The target was the ascorbate-specific phosphotransferase enzyme IIB component from the Terrabacteria group.

Target sequence: MLQILTVCGAGLGSSFACQMSVDAVLKELGVEAKLDHTDISSVGGAKADIILSGKNFEKQFERYTLDCPTIFLDRLVDKNEIKEKLTPVLKDLGVL

Starting antibody Fv: VH: QITLKESGPTLVKPTQTLTLTCTVSGFDLTTYIVHWIRQPPGKALEWLGVINYGGTAKYNAAFMSRLTITKDNSKNQVVLTMNNMDPVDTATYYCARARGNESGFHYWGQGTLVTVSS VL: DIQMTQSPSSLSASVGDRVTITCKASQDIRDKLAWYQQKPGKAPKLLIYDATNRATGVPDRFSGSGYGTDFTFTISSLQPEDIATYFCQQNYPDPRTFGQGTKLEIK

Here is the predicted structure of the unmutated complex.
């Protein structure tokens, strides 16, 4: 099962809202995945096939070595941006 | 199709600087990180470092004083520069990428043998 | 740095034999261990990831087991084309580190 993780700073709203937008895009694309969300301080130990986060967190990710594809979004709840950036990664993983 | 290919000089004299280029195809350097790894003849592989999403590199402490890794996302290139080469640095140099959540490198370049000799 | 100690360093076996190679990590790496096959003059080929999972296209005779610090790689029935060096790699903390390899030869 494909595992997708949305990552933001602290707080409940933004990472969950991003997760919901990702879920909507996956349903539109017909892709099944296990979705979860976490904060940036916990991402180093997380198990994910794809990570999505805000562009404003890109610098904080540099402390980690994360081999999975990591998508940095300009707007966390922009379904059009999410679809545009997620689609080629899903194709690379063979699920689309 | 995902590919990585190393290019650069195959013979370098001691004290000279080595510059190798990894040219990637089929994926975006803003989304995936790329590692440099080398293998001295007949010996174990050694991880050299990685270039991160924002262009900051991380290095193996054993090499960090003379190693620089940079990238150009628009050219699909990751560049390794190693100063003050010594005969012990003779090795095949690889760039590599993981696939996803998997603990390992699925994609390797063919490698390039760099010989350091007077 | 996590040291990966591999055993044995070389091994000679007959076609059809069961071959076992071990790898010990100096610290807990959970399941973050890979096994590679490398033939002379070629890049490494990933066989096993996350300690137990076969990479795509890898024959069923190759398997891995272990968790934490002790890991085992097995070829259930050795084939002539399996002549290679096999090595493990931990993928948990940086620097990523590799076992010294096991040269496998066919009698």
């Amino acid at each position: 099962m494909l595992q997708i993780l949305t990552v933001c700073g602290a707080g409940l709203g933004s990472s969950f809202a991003c997760q919901m937008s990702v879920d909507a895009v996956l349903k539109e694309l017909g892709v099944e995945a296990k979705l979860d969300h976490t904060d940036i301080s916990s991402v180093g130990g997380a198990k994910a096939d794809i990570i999505l986060s805000g562009k404003n967190f890109e610098k904080q990710f540099e402390r980690y070595t994360l081999d999975c594809p990591t998508i940095f979004l300009d707007r966390l709840v922009d379904k059009n941006e999410i679809k545009e950036k997620l689609t080629p990664v899903l194709k690379d993983l063979g699920v689309l | 199709q995902i590919t990585l290919k190393e290019s650069g000089p195959t013979l370098v004299k001691p004290t000279q600087t080595l510059t190798l280029t990894c040219t990637v195809s089929g994926f975006d350097l803003t989304t995936y990180i790329v590692h440099w790894i080398r293998q001295p003849p007949g010996k174990a592989l050694e991880w050299l470092g990685v270039i991160n999403y924002g262009g900051t590199a991380k290095y193996n402490a054993a090499f960090m004083s003379r190693l620089t890794i940079t990238k150009d996302n628009s050219k699909n290139q990751v560049v390794l520069t190693m100063n003050n080469m010594d005969p012990v640095d003779t090795a095949t140099y690889y760039c590599a990428r993981a696939r996803g959540n998997e603990s390992g490198f699925h994609y390797w370049g063919q490698g390039t043998l760099v010989t350091v000799s007077s | 740095d996590i040291q990966m100690t591999q055993s044995p360093s070389s091994l000679s076996a007959s076609v059809g034999d069961r071959v076992t190679i071990t790898c010990k990590a100096s610290q807990d790496i959970r399941d973050k261990l890979a096994w590679y096959q490398q033939k002379p003059g070629k890049a490494p080929k990933l066989l096993i990831y996350d300690a137990t999972n076969r990479a795509t296209g890898v024959p069923d005779r190759f398997s891995g087991s272990g968790y934490g610090t002790d890991f085992t790689f097995t070829i259930s029935s050795l084939q002539p084309e399996d002549i290679a060096t096999y090595f493990c790699q931990q993928n948990y903390p940086d620097p990523r580190t590799f076992g010294q390899g096991t040269k496998l030869e066919i009698k």

All complexes described here were computer models, and the binding outcomes drawn from them were predictions rather than measurements.

The first mutant carried L:R30→I in CDR-L1 (H: and L: denote the binder's heavy and light chains, target residues have no prefix, and each chain is numbered sequentially). The arginine had made no consistent contact with the target. The mutant ranked higher than the starting design and became the current lead. The isoleucine made no consistent contact either, so the contacts did not explain the gain.

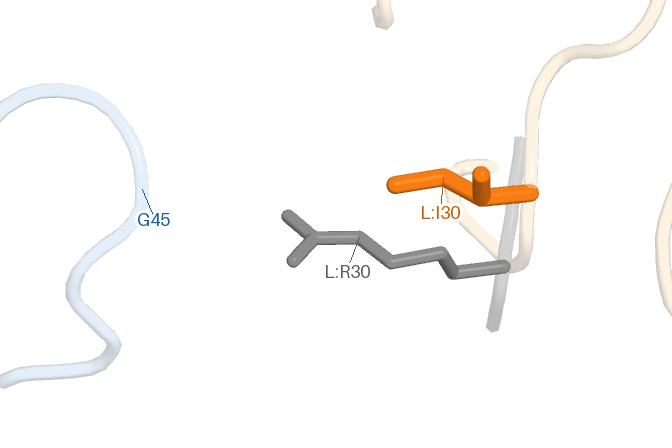
The site of L:R30→I near G45, with the old side chain in gray, the new one in orange and the target in blue. Here and below, any dashes link polar atoms that lie close in one sampled model; the discussion ignores those that don't recur across predictions.

H:I33→T replaced a CDR-H1 isoleucine that lay against the target loop at T65, L66 and D67. This mutant ranked far lower than the current lead and was set aside. Threonine hydrogen-bonded to D67 but gave up the packing along the loop, and H:N52 and H:K58 lost contacts with E62 and R63. The smaller side chain probably left this space underfilled, a cost that new CDR-H3 contacts with D92 did not offset.

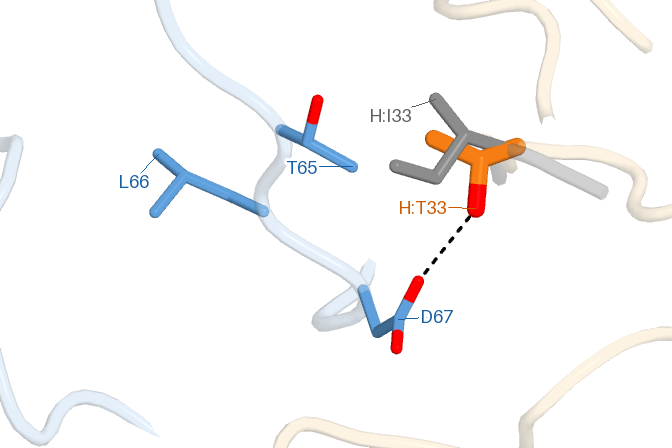
H:I33→T beside T65, L66 and D67.

In the same CDR, H:T31→N altered a residue that rested on P69 and formed a main-chain hydrogen bond with T70. The result ranked lower, and threonine was retained. Asparagine preserved that bond and added another to the T70 backbone, but no longer covered P69. The methyl-bearing threonine was probably a better partner for the nonpolar proline ring.

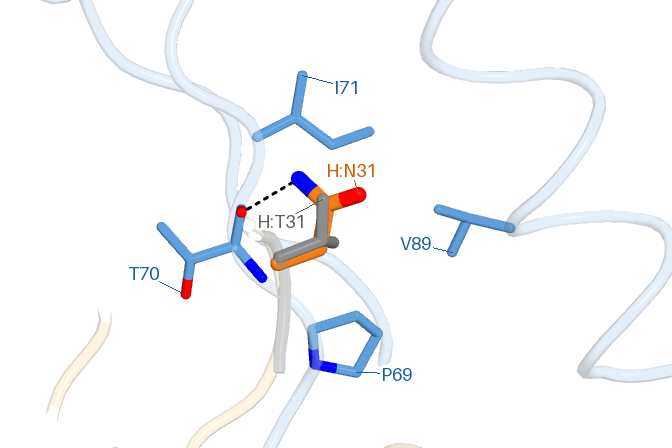
H:T31→N with P69, T70, I71 and V89.

The CDR-H3 mutation H:N101→T removed an asparagine that sat against A48 and D49 and bonded to D49 through its backbone. It ranked below the current lead and was not kept. Threonine made no lasting contact, and a backbone bond from H:G54 to E62 also disappeared. Branching close to the main chain may have disfavored the loop shape needed to reach D49.

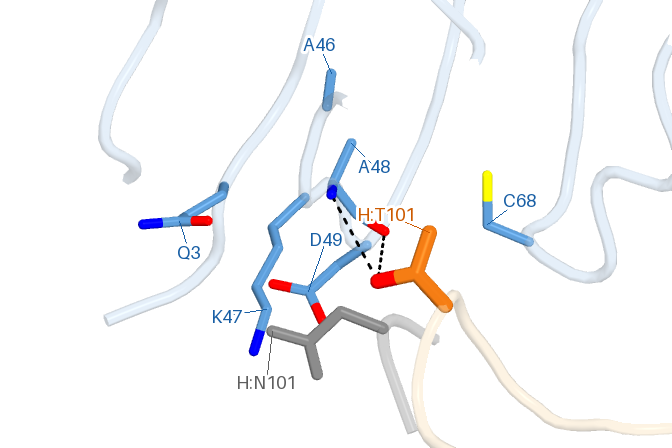
H:N101→T and the target loop containing K47, A48 and D49.

H:Y53→F deleted the hydroxyl of a CDR-H2 tyrosine that packed against T70 and F72 and hydrogen-bonded to T70 and the backbones of L66 and C68. The mutant ranked higher and took over as the current lead. Phenylalanine lost those bonds, but kept the packing and extended it to L66. The ring thus appeared to be the useful part, and the hydroxyl's bonds may not have repaid the cost of removing it from water.

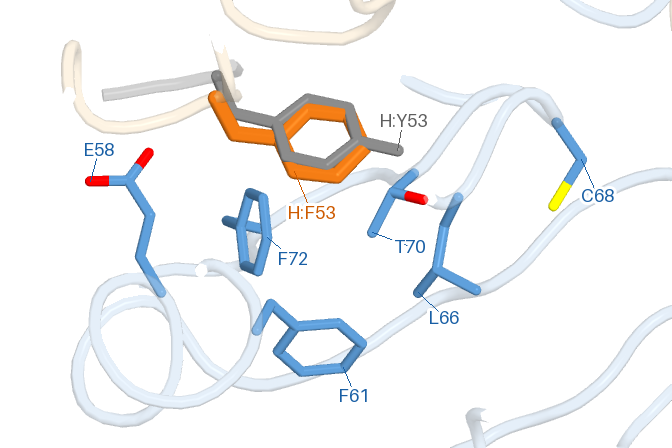
H:Y53→F among L66, C68, T70 and F72.

The same exchange in CDR-H3, H:Y107→F, affected a tyrosine that only grazed D92. The ranking was essentially unchanged, and the current lead stood. Phenylalanine had no regular partner on the target, and a salt bridge between L:D50 and K47 was lost. This peripheral hydroxyl seemed to contribute little.

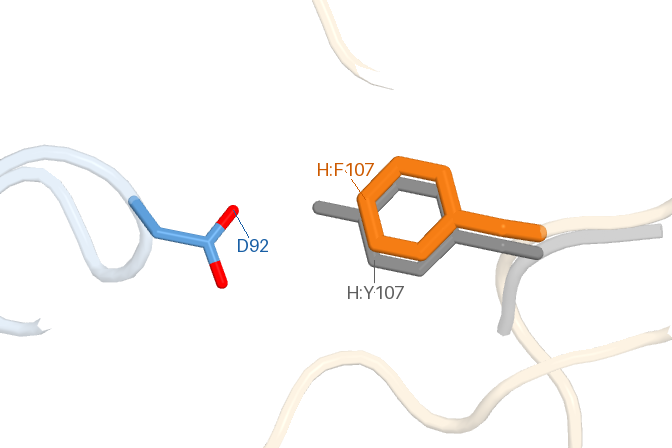
H:Y107→F near D92.

L:K32→Y replaced a CDR-L1 lysine whose positive charge lay close to that of K47. Despite removing a possible repulsion, the mutant ranked lower and was dropped. Tyrosine leaned on K47 and bonded to the G45 backbone, and L:D50 and L:Y92 gained packing nearby, while H:F53 lost its contact with L66. The local contacts did not account for the decline, although a small shift of the binder might have.

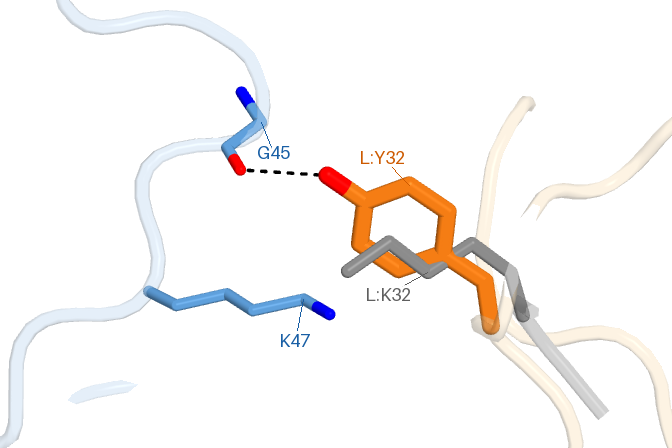
L:K32→Y with G45 and K47.

H:I33→R placed a long, positively charged side chain where isoleucine had packed along T65, L66 and D67. It ranked higher, and this mutant became the current lead. Arginine formed a salt bridge with D67 and hydrogen bonds to the backbones of F61, Y64 and L66. Elsewhere, packing was gained at A48, D92 and L93, while H:N52, H:F53 and L:D94 lost contacts with Y64, L66 and T65, respectively. The guanidinium group probably suited the site because it could serve both the acidic side chain and the backbone carbonyls where a helix gave way to a loop.

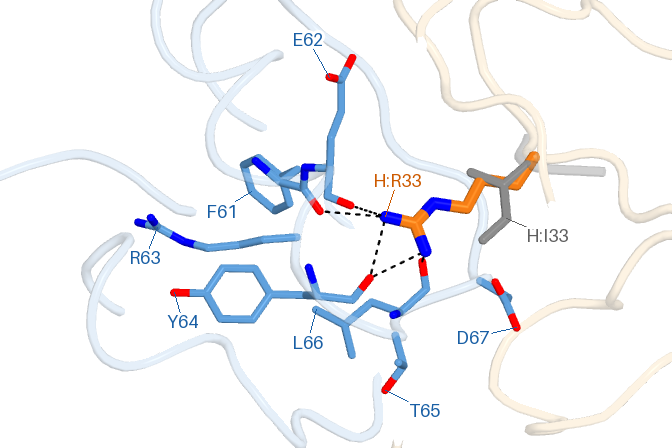
H:I33→R against the target segment from F61 to D67.

H:G100→Y added an aromatic ring to a CDR-H3 glycine that lightly brushed A48, D49, C68, P69 and L93. The mutant ranked far lower, so glycine stayed. Although tyrosine packed against D49 and L93, H:R99 lost its hold on L93 and H:Y32 its packing on D92. The ring could apparently be accommodated only by disturbing its neighbors.

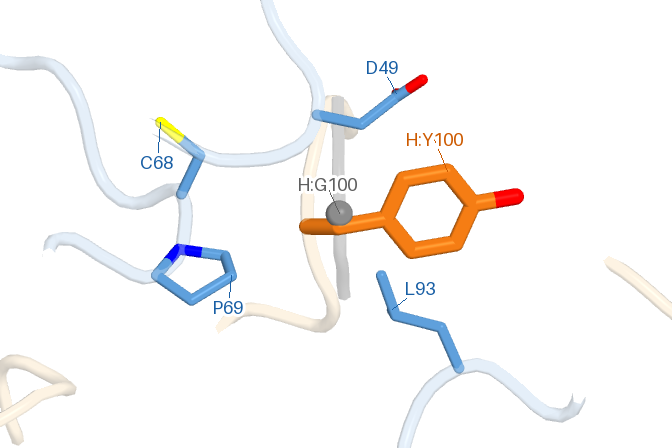
H:G100→Y amid D49, C68, P69 and L93.

With H:R33→M, an uncharged chain replaced the arginine that linked D67 to the backbones of F61, Y64 and L66. This ranked far below the current lead, which kept its arginine. Methionine lay along T65, L66 and D67 much as isoleucine had, but made none of the polar bonds, and contacts at A48, D92 and L93 also lapsed. Together with the threonine mutant, this suggested that neither length nor polarity sufficed alone.

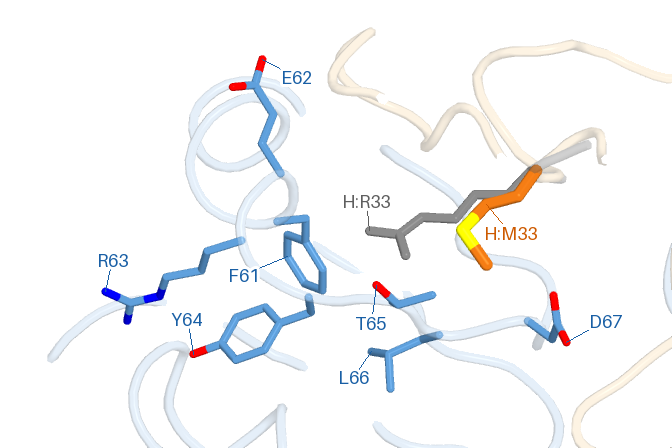
H:R33→M alongside F61, Y64, T65, L66 and D67.

H:N52→S shortened a CDR-H2 residue that rested against E62. The mutant ranked about level with the current lead and was not adopted. Serine scarcely reached E62, which implied that the asparagine's packing there was of minor importance.

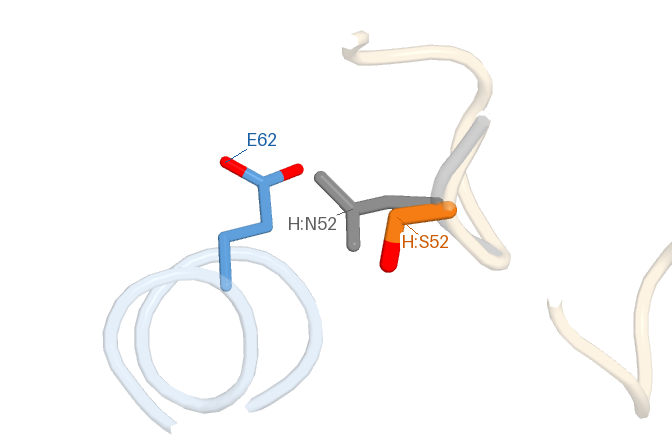
H:N52→S next to E62.

In CDR-H1, H:H35→R exchanged a histidine that hydrogen-bonded to D67 for another arginine. A far lower ranking followed, and histidine was kept. The new residue formed a salt bridge with D67, but H:R33 lost its own and H:Y32 no longer packed against D92, although some contacts appeared elsewhere. With H:R33 and L:R96 already paired to D67, a further large cation probably crowded the site and competed for the same carboxylate.

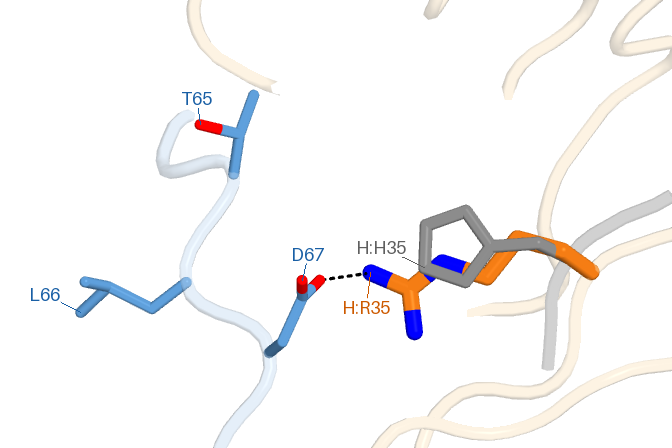
H:H35→R with T65, L66 and D67.

H:R99→N changed a CDR-H3 arginine that lay against L93 and bonded to its backbone. The mutant ranked much lower and was discarded. Asparagine only skimmed D49, C68 and P69, the H:R33 salt bridge to D67 was lost, and H:N101 gave up contacts with A48 and D49. The long arginine may have braced CDR-H3 against the target helix and so supported contacts beyond its own.

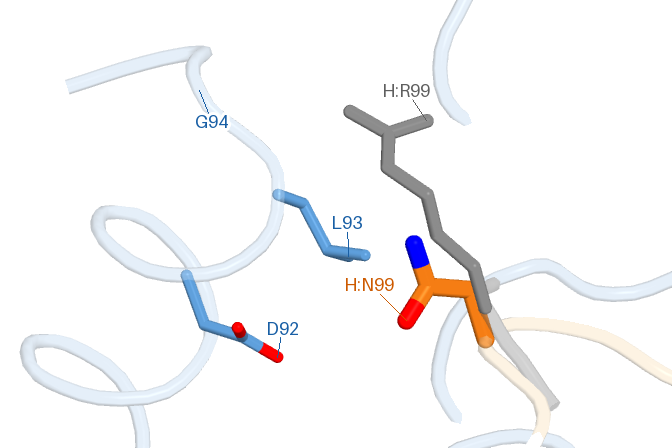
H:R99→N near D92, L93 and G94.

H:G100→R introduced a positive charge at the glycine that sat loosely against D49 and the surrounding residues. It ranked far lower than the current lead and was not carried forward. Arginine packed against D49 and formed a salt bridge with it, but the H:N101 backbone bond to D49, the H:R33 bond to L66 and the H:Y32 packing on D92 all disappeared. As with tyrosine, the likely cause was a lack of room or a need for glycine's backbone flexibility.

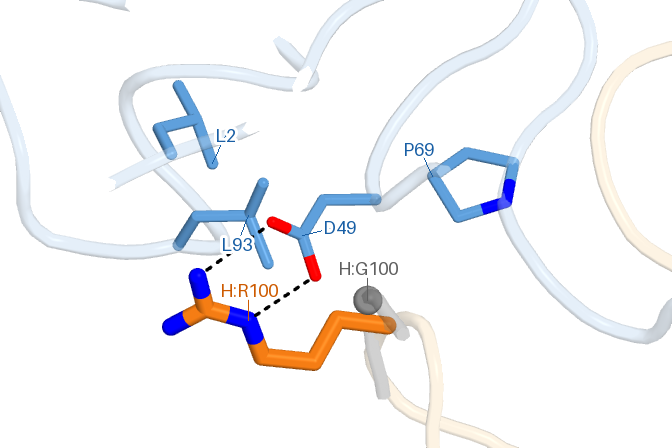
H:G100→R with D49, P69 and L93.

In CDR-L3, L:P93→Y replaced a proline in marginal contact with T65. The ranking hardly moved, and proline remained. Tyrosine touched T65 just as lightly, so its larger ring seemed to find no additional surface to use.

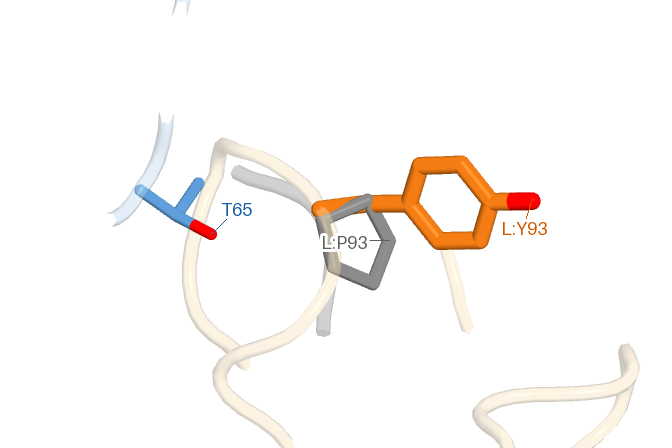
L:P93→Y beside T65.

H:T30→A trimmed a CDR-H1 threonine that made only glancing contact with T70 and F72. Mutant and current lead ranked about equally, and the lead was retained. Alanine kept the same faint contacts, suggesting that the threonine hydroxyl and methyl groups mattered little here.

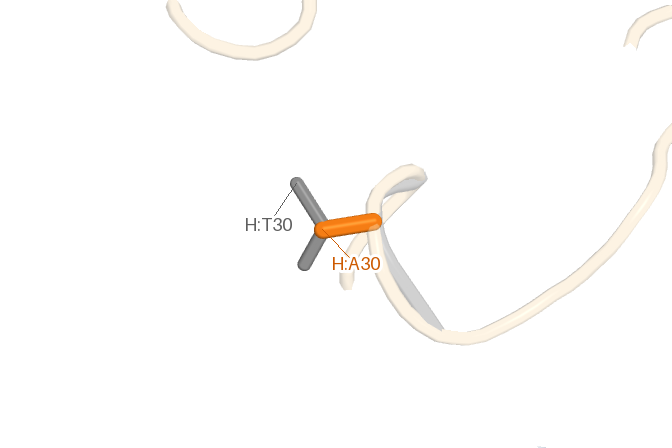
H:T30→A, with no target residue close enough to be drawn.

The best design overall combined L:R30→I, H:Y53→F and H:I33→R. It ranked far higher than the starting design, and its interface was predicted with confidence.

Final sequence: VH: QITLKESGPTLVKPTQTLTLTCTVSGFDLTTYRVHWIRQPPGKALEWLGVINFGGTAKYNAAFMSRLTITKDNSKNQVVLTMNNMDPVDTATYYCARARGNESGFHYWGQGTLVTVSS VL: DIQMTQSPSSLSASVGDRVTITCKASQDIIDKLAWYQQKPGKAPKLLIYDATNRATGVPDRFSGSGYGTDFTFTISSLQPEDIATYFCQQNYPDPRTFGQGTKLEIK

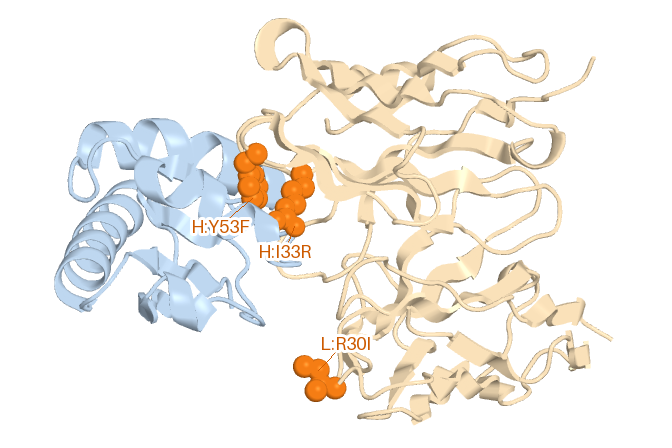
The final complex, with the target in pale blue, the binder in pale orange and the side chains that differ from the start as orange spheres.

Taken together, the predictions favored a binder centered on D67 and the backbone preceding it. Arginine at H:33 supplied both reach and hydrogen-bond donors there, with H:H35 and L:R96 also engaging D67. On the adjoining surface, nonpolar packing was preferred to additional hydrogen bonds, with H:F53 against T70 and F72, and H:T31 against P69. In CDR-H3, the models favored a long arginine at H:99 to reach L93, glycine at H:100, and asparagine at H:101 against A48 and D49. Isoleucine was preferred to arginine at L:30, and lysine to tyrosine at L:32, for reasons the contacts left unclear, while H:30, H:52, H:107 and L:93 tolerated the mutations tried.

The predictions argued against short or uncharged residues at H:33, another arginine at H:35, a short side chain at H:99 and bulk at H:100. New contacts, even salt bridges, were generally not rewarded when they displaced the existing ones around D67, D49 and L93.